# Designing a minibinder for ribonuclease VapC

The target is ribonuclease VapC from Thermoprotei.

Target sequence: MTSYTEKVVIDTSYFVAYLNKRDRHHAEALKLSKVLENYHPYITDHILDELVTYFSYRVDRRHAASVAEAILKKIDEGGLDIVLADREILTQALTYLKKYDRDLSFTDCITLATMDQLATSHILTFDSDFDNVTLLKTRKRVVNIRWLY

Starting binder sequence: NEEEELEKKLKKFVKKFSLKEVLKIIKKLLKKIAKKAKKGKPDKEEVLFLKILLRVTYFKYKDEDSPNLEELLEIVEKYKDLKLAVEKKEAQ

In silico complex, binder last:
Amino acid sequence: MTSYTEKVVIDTSYFVAYLNKRDRHHAEALKLSKVLENYHPYITDHILDELVTYFSYRVDRRHAASVAEAILKKIDEGGLDIVLADREILTQALTYLKKYDRDLSFTDCITLATMDQLATSHILTFDSDFDNVTLLKTRKRVVNIRWLY
Amino acid sequence: NEEEELEKKLKKFVKKFSLKEVLKIIKKLLKKIAKKAKKGKPDKEEVLFLKILLRVTYFKYKDEDSPNLEELLEIVEKYKDLKLAVEKKEAQ
């Protein structure tokens, strides 16, 4: 009866771990893939960009395209949603970039702005960069669901 | 399986008690686990119990704006630190 139909934003590090059997987080990513069935999972278009870039350099362009096509297929099937960074999201991301003088990339700031727009405090990531971050619009602490499973 | 059965029991448990009462239990368990981890390795069943209790408690109370929720989130951070320290030790 307790519902886990909460929104969660997933970053690049999760997908890298899930797709690479040699990643140190691969086993945990597989376990968390089952957890995600109880959530409404989202990515940003900038996460897709990062994934394509990552696999283009680590493997090759054909593999990177294949990864992107699989993600787009999952979106088409309703298993994952994508949020496109419009002017409002980009403007909010710049606010995060200015406020947090730390190791947050601009893509990380877009992720935080997207979480504000979705009104969710939940992220799934293997990066510590989101530790101890408070969302500016909702005032809620970011909660990495990784640490609840 | 075992984790799903424990989760169901703990959901019923947290319904019976206030967040403040549940936090007392969580703090005592975290201290016990941390003490064992210093002496050697933590009890895996206690870690699983704590993890599930933290999760069910969080989702029950996450929409309340209270000092007790902030305390719960601080405990989740301490649990994260403990888990990372244990993983680092096991990799050596």
């Amino acid at each position: 009866m307790t519902s886990y139909t909460e929104k969660v934003v997933i970053d690049t590090s999760y997908f890298v771990a899930y797709l690479n059997k040699r990643d140190r987080h691969h086993a945990e990513a597989l376990k968390l893939s089952k957890v995600l069935e109880n959530y409404h999972p989202y990515i940003t278009d900038h996460i897709l960009d990062e994934l394509v870039t990552y696999f283009s350099y680590r493997v090759d362009r054909r593999h990177a395209a294949s990864v992107a096509e699989a993600i787009l297929k999952k979106i088409d099937e309703g298993g994952l949603d994508i949020v496109l960074a419009d002017r409002e999201i980009l403007t909010q991301a710049l606010t995060y970039l200015k406020k947090y003088d730390r190791d947050l990339s601009f893509t990380d700031c877009i992720t935080l702005a997207t979480m504000d727009q979705l009104a969710t405090s939940h992220i799934l990531t293997f990066d510590s960069d989101f530790d101890n971050v408070t969302l500016l619009k909702t005032r809620k602490r970011v909660v990495n669901i990784r640490w609840l499973y | 399986n075992e984790e799903e059965e424990l989760e169901k029991k703990l959901k019923k448990f947290v319904k019976k008690f206030s967040l403040k009462e549940v936090l007392k239990i969580i703090k005592k368990l975290l201290k016990k686990i941390a003490k064992k981890a210093k002496k050697g390795k933590p009890d895996k069943e206690e870690v699983l119990f704590l993890k599930i209790l933290l999760r069910v408690t969080y989702f029950k109370y996450k929409d309340e704006d209270s000092p007790n929720l902030e305390e719960l989130l601080e405990i989740v951070e301490k649990y994260k630190d403990l888990k990372l320290a244990v993983e680092k030790k096991e990799a050596q």

Every structure and every effect on binding described here comes from computational prediction, not measurement.

## E7G and L73S

Problem: Do E7G and L73S give the binder better predicted affinity than its parent, the starting design?

Solution: No, far poorer, so the parent stays. Binder position 7, in helix 1, makes no lasting target contact either way. In helix 4, S73 still lies against target R141, as leucine did, but offers less nonpolar surface. That may matter, although glycine can also destabilise a helix, and binder D63 loses its salt bridge to target K140.

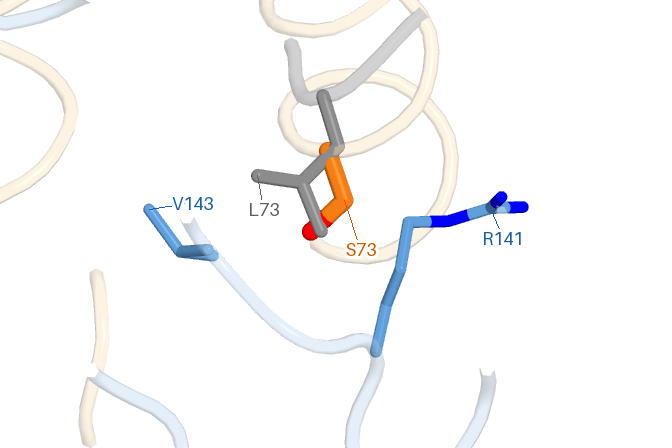
L73S near target R141 and V143, with the old side chain gray, the new one orange and target residues blue. Here and below, any dashes link polar atoms that lie close in one sampled model; the discussion ignores those that don't recur across predictions.

## E74D

Problem: How does E74D alter predicted recognition of the target?

Solution: Recognition improves, and this mutant becomes the parent. Binder E74, in helix 4, only grazes target R141, whereas D74 forms a salt bridge with it. The charge is the same, so the shorter side chain probably positions its carboxylate better.

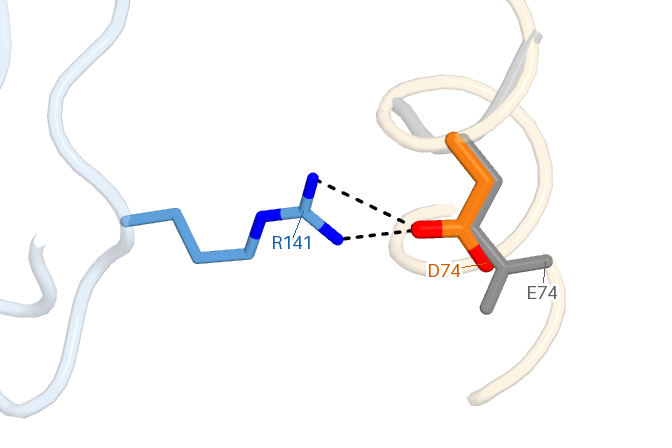
E74D beside target R141.

## L29V, V76I, K83M and K89Q

Problem: Is any binding benefit expected from L29V, V76I, K83M and K89Q?

Solution: No benefit, no harm, and the parent is kept. Binder positions 29 and 89 make no sustained target contact, and position 76 merely brushes target L148 instead of W147. M83 touches target W147 more lightly than lysine does, while binder E87 gains a salt bridge to target R146. These changes may be minor, or may cancel.

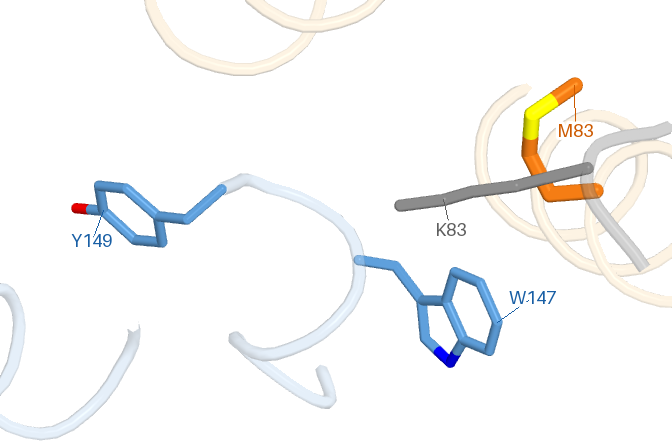
K83M with target W147 and Y149.

## F59L and D74E

Problem: How is predicted binding affected by F59L and D74E?

Solution: Very negatively, so both are dropped. Binder F59, in helix 3, rests against target E6 and L148, but leucine only skims target Y39 and Y149. E74 keeps the salt bridge to target R141, yet binder D63 and E70 lose theirs to target K140 and R141. Losing the broad aromatic ring plausibly hurts, but this mutant also undoes a favorable mutation.

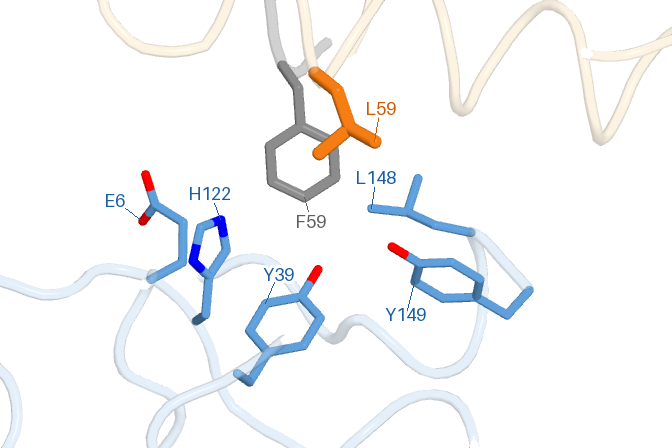
F59L among target E6, Y39, H122, L148 and Y149.

## Y58L

Problem: Would you say Y58L hurts or helps modelled binding?

Solution: It hurts greatly, and the parent stands. Binder Y58, in helix 3, hydrogen-bonds to target H122 and nestles against H122, V143 and L148. Leucine retains the nonpolar contacts with V143 and L148 but loses H122, and neighbouring binder F59 loses contact with target L148. The site appears to need tyrosine's reach, its hydroxyl or both.

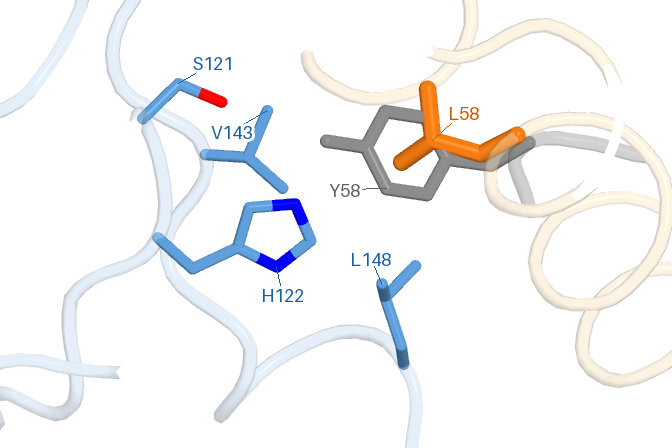
Y58L with target S121, H122, V143 and L148.

## K51F, R55K, E77D and Y79F

Problem: Do K51F, R55K, E77D and Y79F leave the target bound more firmly in the prediction?

Solution: No, much less firmly, and none is kept. In helix 3, binder R55 hydrogen-bonds to the backbone of target L148 and lies against L148 and Y149. Lysine keeps only the Y149 contact.

Other changes look attractive: binder F51 removes a positive charge near target K31 and reaches W147, and binder D77 pairs with target R141. Binder F79 gives up only a faint touch on target W147, though binder K83 also leaves that ring. The lost backbone bond is a reasonable suspect, but is not isolated.

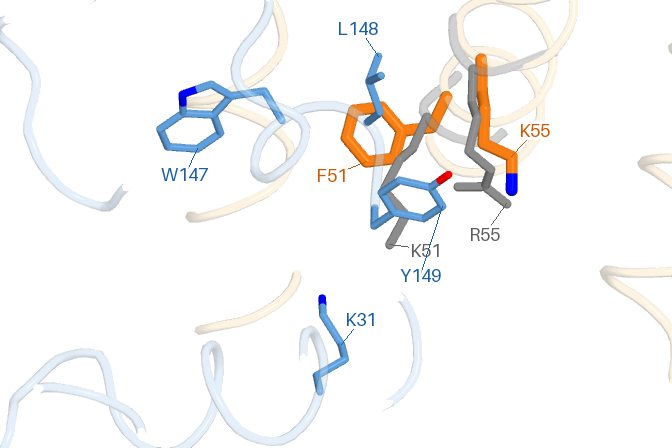
K51F and R55K near target K31, W147, L148 and Y149.

## E70Q

Problem: Does E70Q give better predicted affinity than the parent has?

Solution: No, about equal affinity, so the parent remains. Binder E70, in helix 4, forms a salt bridge with target R141. Neutral glutamine offers hydrogen bonding instead, including through the backbone, which apparently compensates.

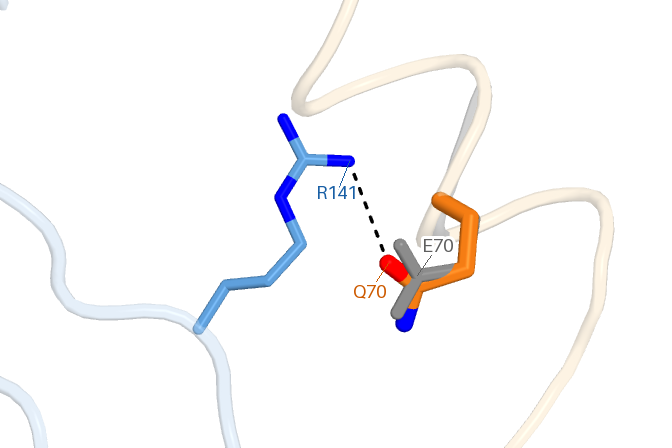
E70Q beside target R141.

## R55M, F59V, L73V and Y79W

Problem: How do R55M, F59V, L73V and Y79W alter modelled recognition?

Solution: Recognition worsens sharply, and the mutant is discarded. No reliable bound arrangement emerges, so its contacts cannot be read. Methionine cannot make binder R55's side-chain hydrogen bond to target L148. The valines shrink side chains that meet target E6, L148 and R141, and tryptophan adds bulk near target W147. Any of these could contribute.

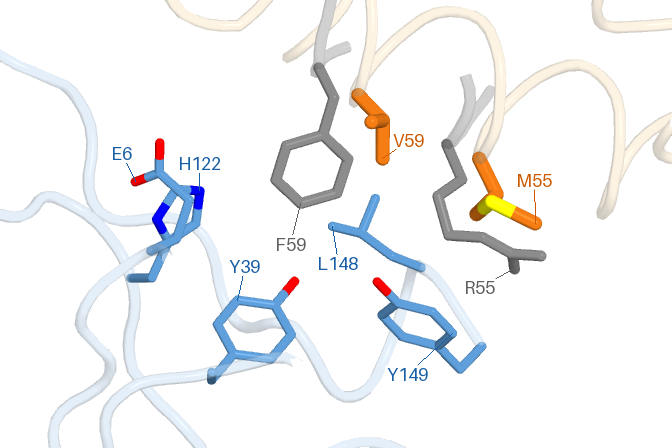
F59V and R55M with target E6, Y39, H122, L148 and Y149.

## K51R

Problem: Is there any predicted binding benefit from K51R?

Solution: Neither benefit nor harm, so K51 stays. Arginine at this helix 3 position keeps the contact with target Y149 and adds one with L148, but still places a positive charge near target K31. An extra contact need not bring a predicted gain.

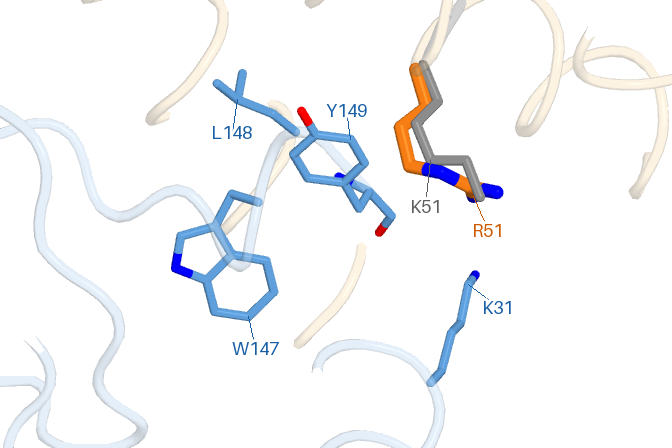
K51R near target K31, W147, L148 and Y149.

## E70Q, L73D, D74Q and Y79V

Problem: How is computed binding affected by E70Q, L73D, D74Q and Y79V?

Solution: Strongly negatively, leaving the parent in place. Binder positions 70 and 74 both lose their salt bridges to target R141, and this time Q70 makes no replacement bonds. D73 touches that arginine without forming a salt bridge, and V79 loses a light contact with target W147. Binder K83 gains bonds to target E28 and Y149, but these probably cannot offset the weakened hold on R141.

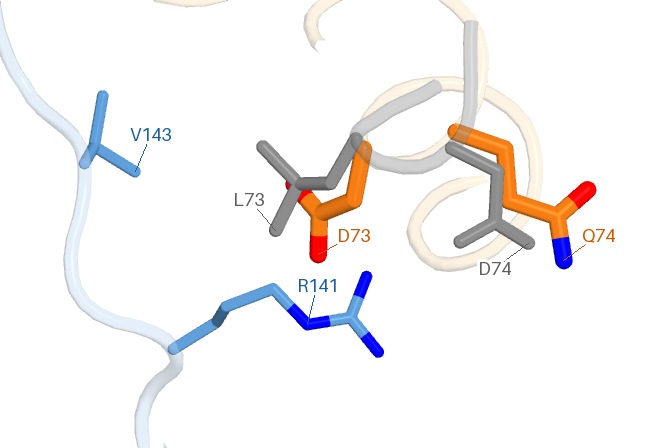
L73D and D74Q with target R141 and V143.

## Y58T and D74R

Problem: Are Y58T and D74R predicted to hurt or help binding?

Solution: They hurt severely and are rejected. The mutant has no dependable placement on the target. Threonine is probably too short to reproduce binder Y58's bond to target H122, and arginine at 74 replaces a partner for target R141 with a like charge. Either could explain the loss.

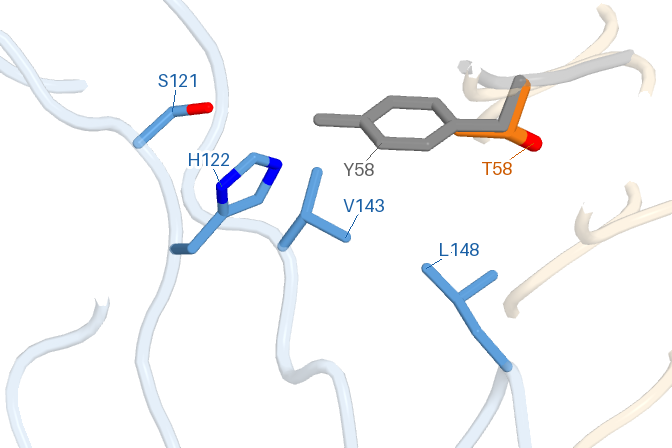
Y58T with target S121, H122, V143 and L148, the mutant overlaid on the parent's pose.

## K51R, F59H, E70K and L73F

Problem: I'm curious: do K51R, F59H, E70K and L73F leave the modelled target bound more firmly?

Solution: No, far less firmly, so the parent continues. Binder H59 gives up phenylalanine's contacts with target E6 and L148, and K70 loses the salt bridge to target R141. Binder F73 adds contact with target V143, and binder E77 and K83 gain salt bridges, without rescuing the mutant. Since K51R alone is neutral, the more polar ring at 59 and the reversed charge at 70 are likelier causes.

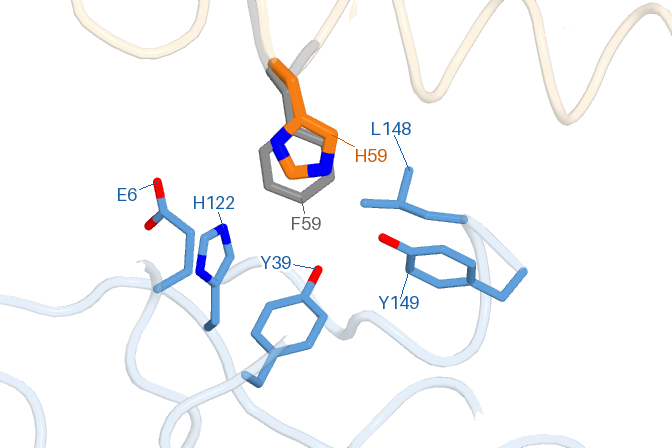
F59H among target E6, Y39, H122, L148 and Y149.

## K80R and L84Y

Problem: Do K80R and L84Y give better predicted affinity than the parent has?

Solution: Yes, better affinity, and this mutant is the new parent. Both helix 4 positions keep their contact with target W147. Binder R80 retains the salt bridge to target D131 and adds a hydrogen bond to N132, while binder Y84 lies against target D131 and hydrogen-bonds to it.

Elsewhere, binder E77 trades an unfavorable closeness to target D131 for a salt bridge with R141, and binder E87 pairs with target R146. Side chains combining a flat face with hydrogen-bond donors seem to suit this patch, though the two mutations share the credit.

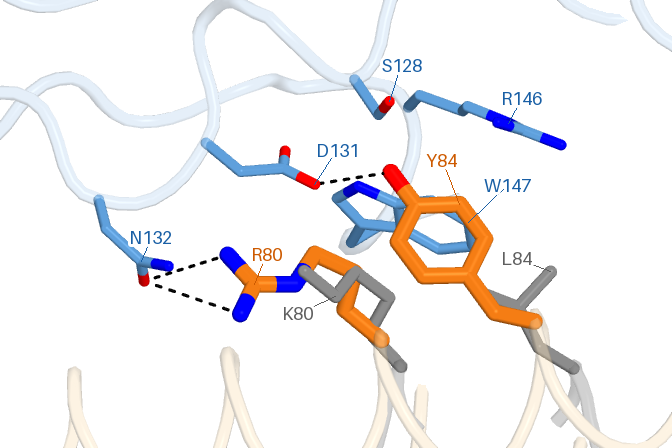
K80R and L84Y with target S128, D131, N132, R146 and W147.

## E70Q, E77D, Y79F and K83M

Problem: How do E70Q, E77D, Y79F and K83M alter predicted recognition?

Solution: Recognition improves, and all four pass into the next parent. Binder Q70 hydrogen-bonds to target R141 in place of a salt bridge, and D77 keeps its predecessor's salt bridge to that arginine. Binder M83 rests on target W147, which F79 still only brushes. Binder F59 even loses contact with target L148, so the contacts do not readily explain the gain. Each mutation has appeared in an unchanged or poorer mutant, suggesting that context matters.

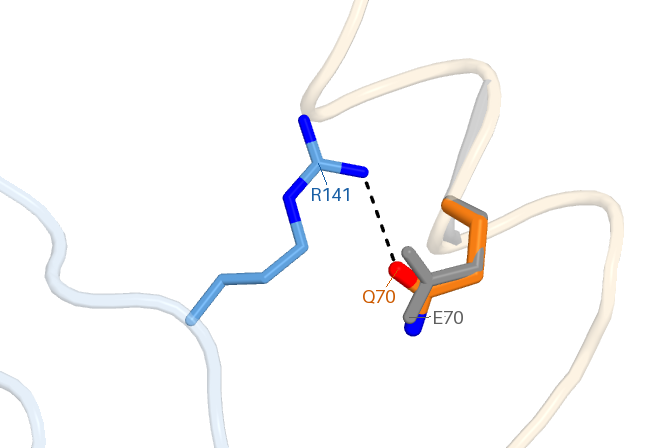
E70Q next to target R141.

## E45D and V47I

Problem: Is any binding benefit predicted from E45D and V47I?

Solution: No benefit and no harm, so the parent is retained. Both are conservative changes in helix 3, and neither position holds a contact with the target before or after.

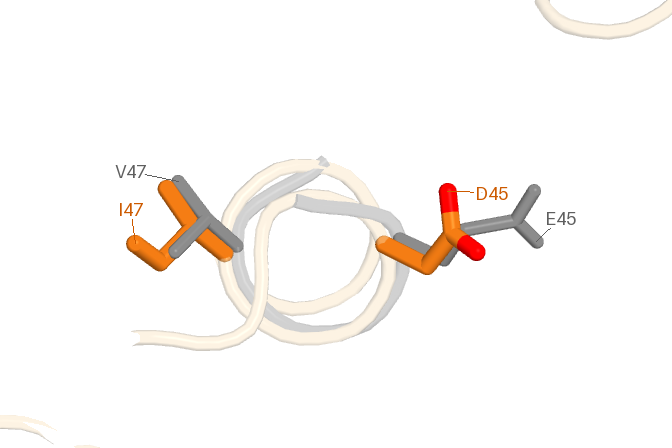
E45D and V47I, with no target residue near enough to be drawn.

## R55I and R80K

Problem: How is expected binding affected by R55I and R80K?

Solution: Very negatively, and both arginines stay. The prediction finds no convincing complex. Isoleucine cannot supply binder R55's hydrogen bond to target L148, and lysine at 80 may forfeit the bond to target N132. Earlier parents bind in the model with K80, which casts more suspicion on R55I.

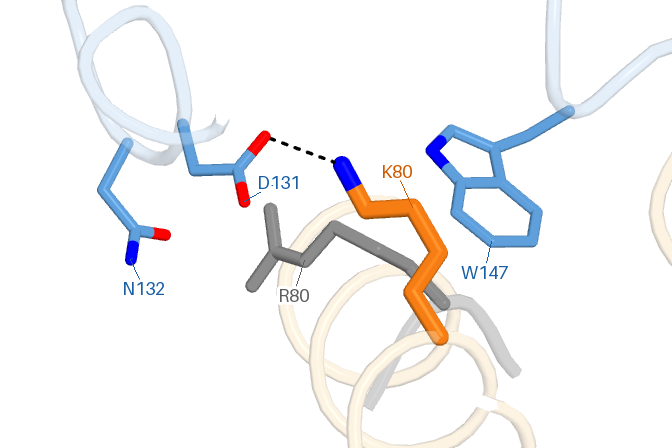
R80K with target D131, N132 and W147.

## R55V, D63Y, D74E and E87V

Problem: Do R55V, D63Y, D74E and E87V hurt or help computed binding?

Solution: They hurt greatly, and the parent is unchanged. Again the binder cannot be placed reliably. The valines remove the groups that bond to target L148 and R146, D74E reverses an earlier gain, and D63Y removes a loop charge near target K140. Blame cannot be divided, but every mutant lacking binder R55 fares far worse.

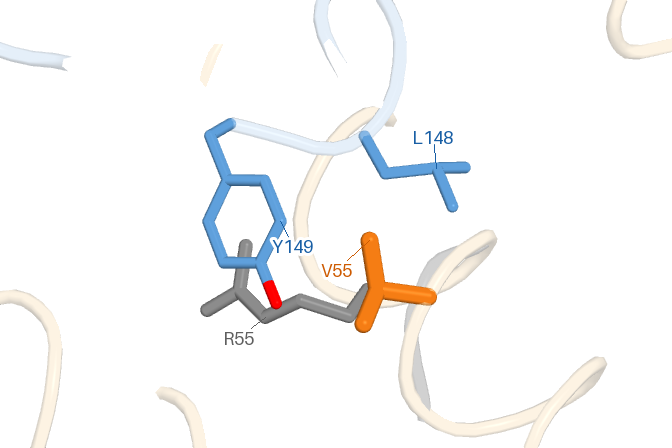
R55V with target L148 and Y149, the mutant overlaid on the parent's pose.

## What this target wants from a binder

The best design carries E70Q, E74D, E77D, Y79F, K80R, K83M and L84Y, all in helix 4. Its predicted binding is far better than the starting design's, and its interface is modelled with confidence.

Final binder sequence: NEEEELEKKLKKFVKKFSLKEVLKIIKKLLKKIAKKAKKGKPDKEEVLFLKILLRVTYFKYKDEDSPNLQELLDIVDKFRDLMYAVEKKEAQ

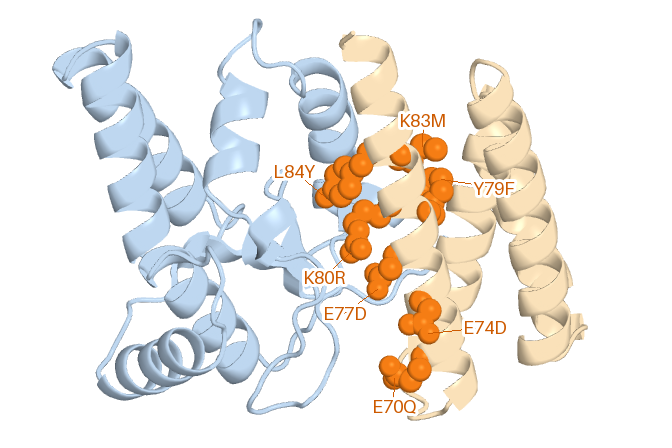
The final complex, with the target pale blue, the binder pale orange and side chains that differ from the start as orange spheres.

On binder helix 3, the predictions favor tyrosine at 58, bonding to target H122 while covering V143 and L148. They also appear to favor arginine at 55 for the backbone of target L148 and phenylalanine at 59 against target E6, although neither is mutated alone. Binder K62 supplies a salt bridge to target E6, and position 51 accepts lysine or arginine beside target Y149.

On helix 4, they favor surrounding target R141 with aspartate at 74, an acid at 77, glutamine or glutamate at 70 and leucine at 73. Binder R80 and Y84 together suit target D131, N132 and W147, with M83 also against the tryptophan and E87 paired with target R146.

The predictions argue against shortening binder Y58 and, less directly, against replacing R55, F59 or L73 or putting positive charges opposite target R141. Conservative changes away from the interface offer no predicted gain.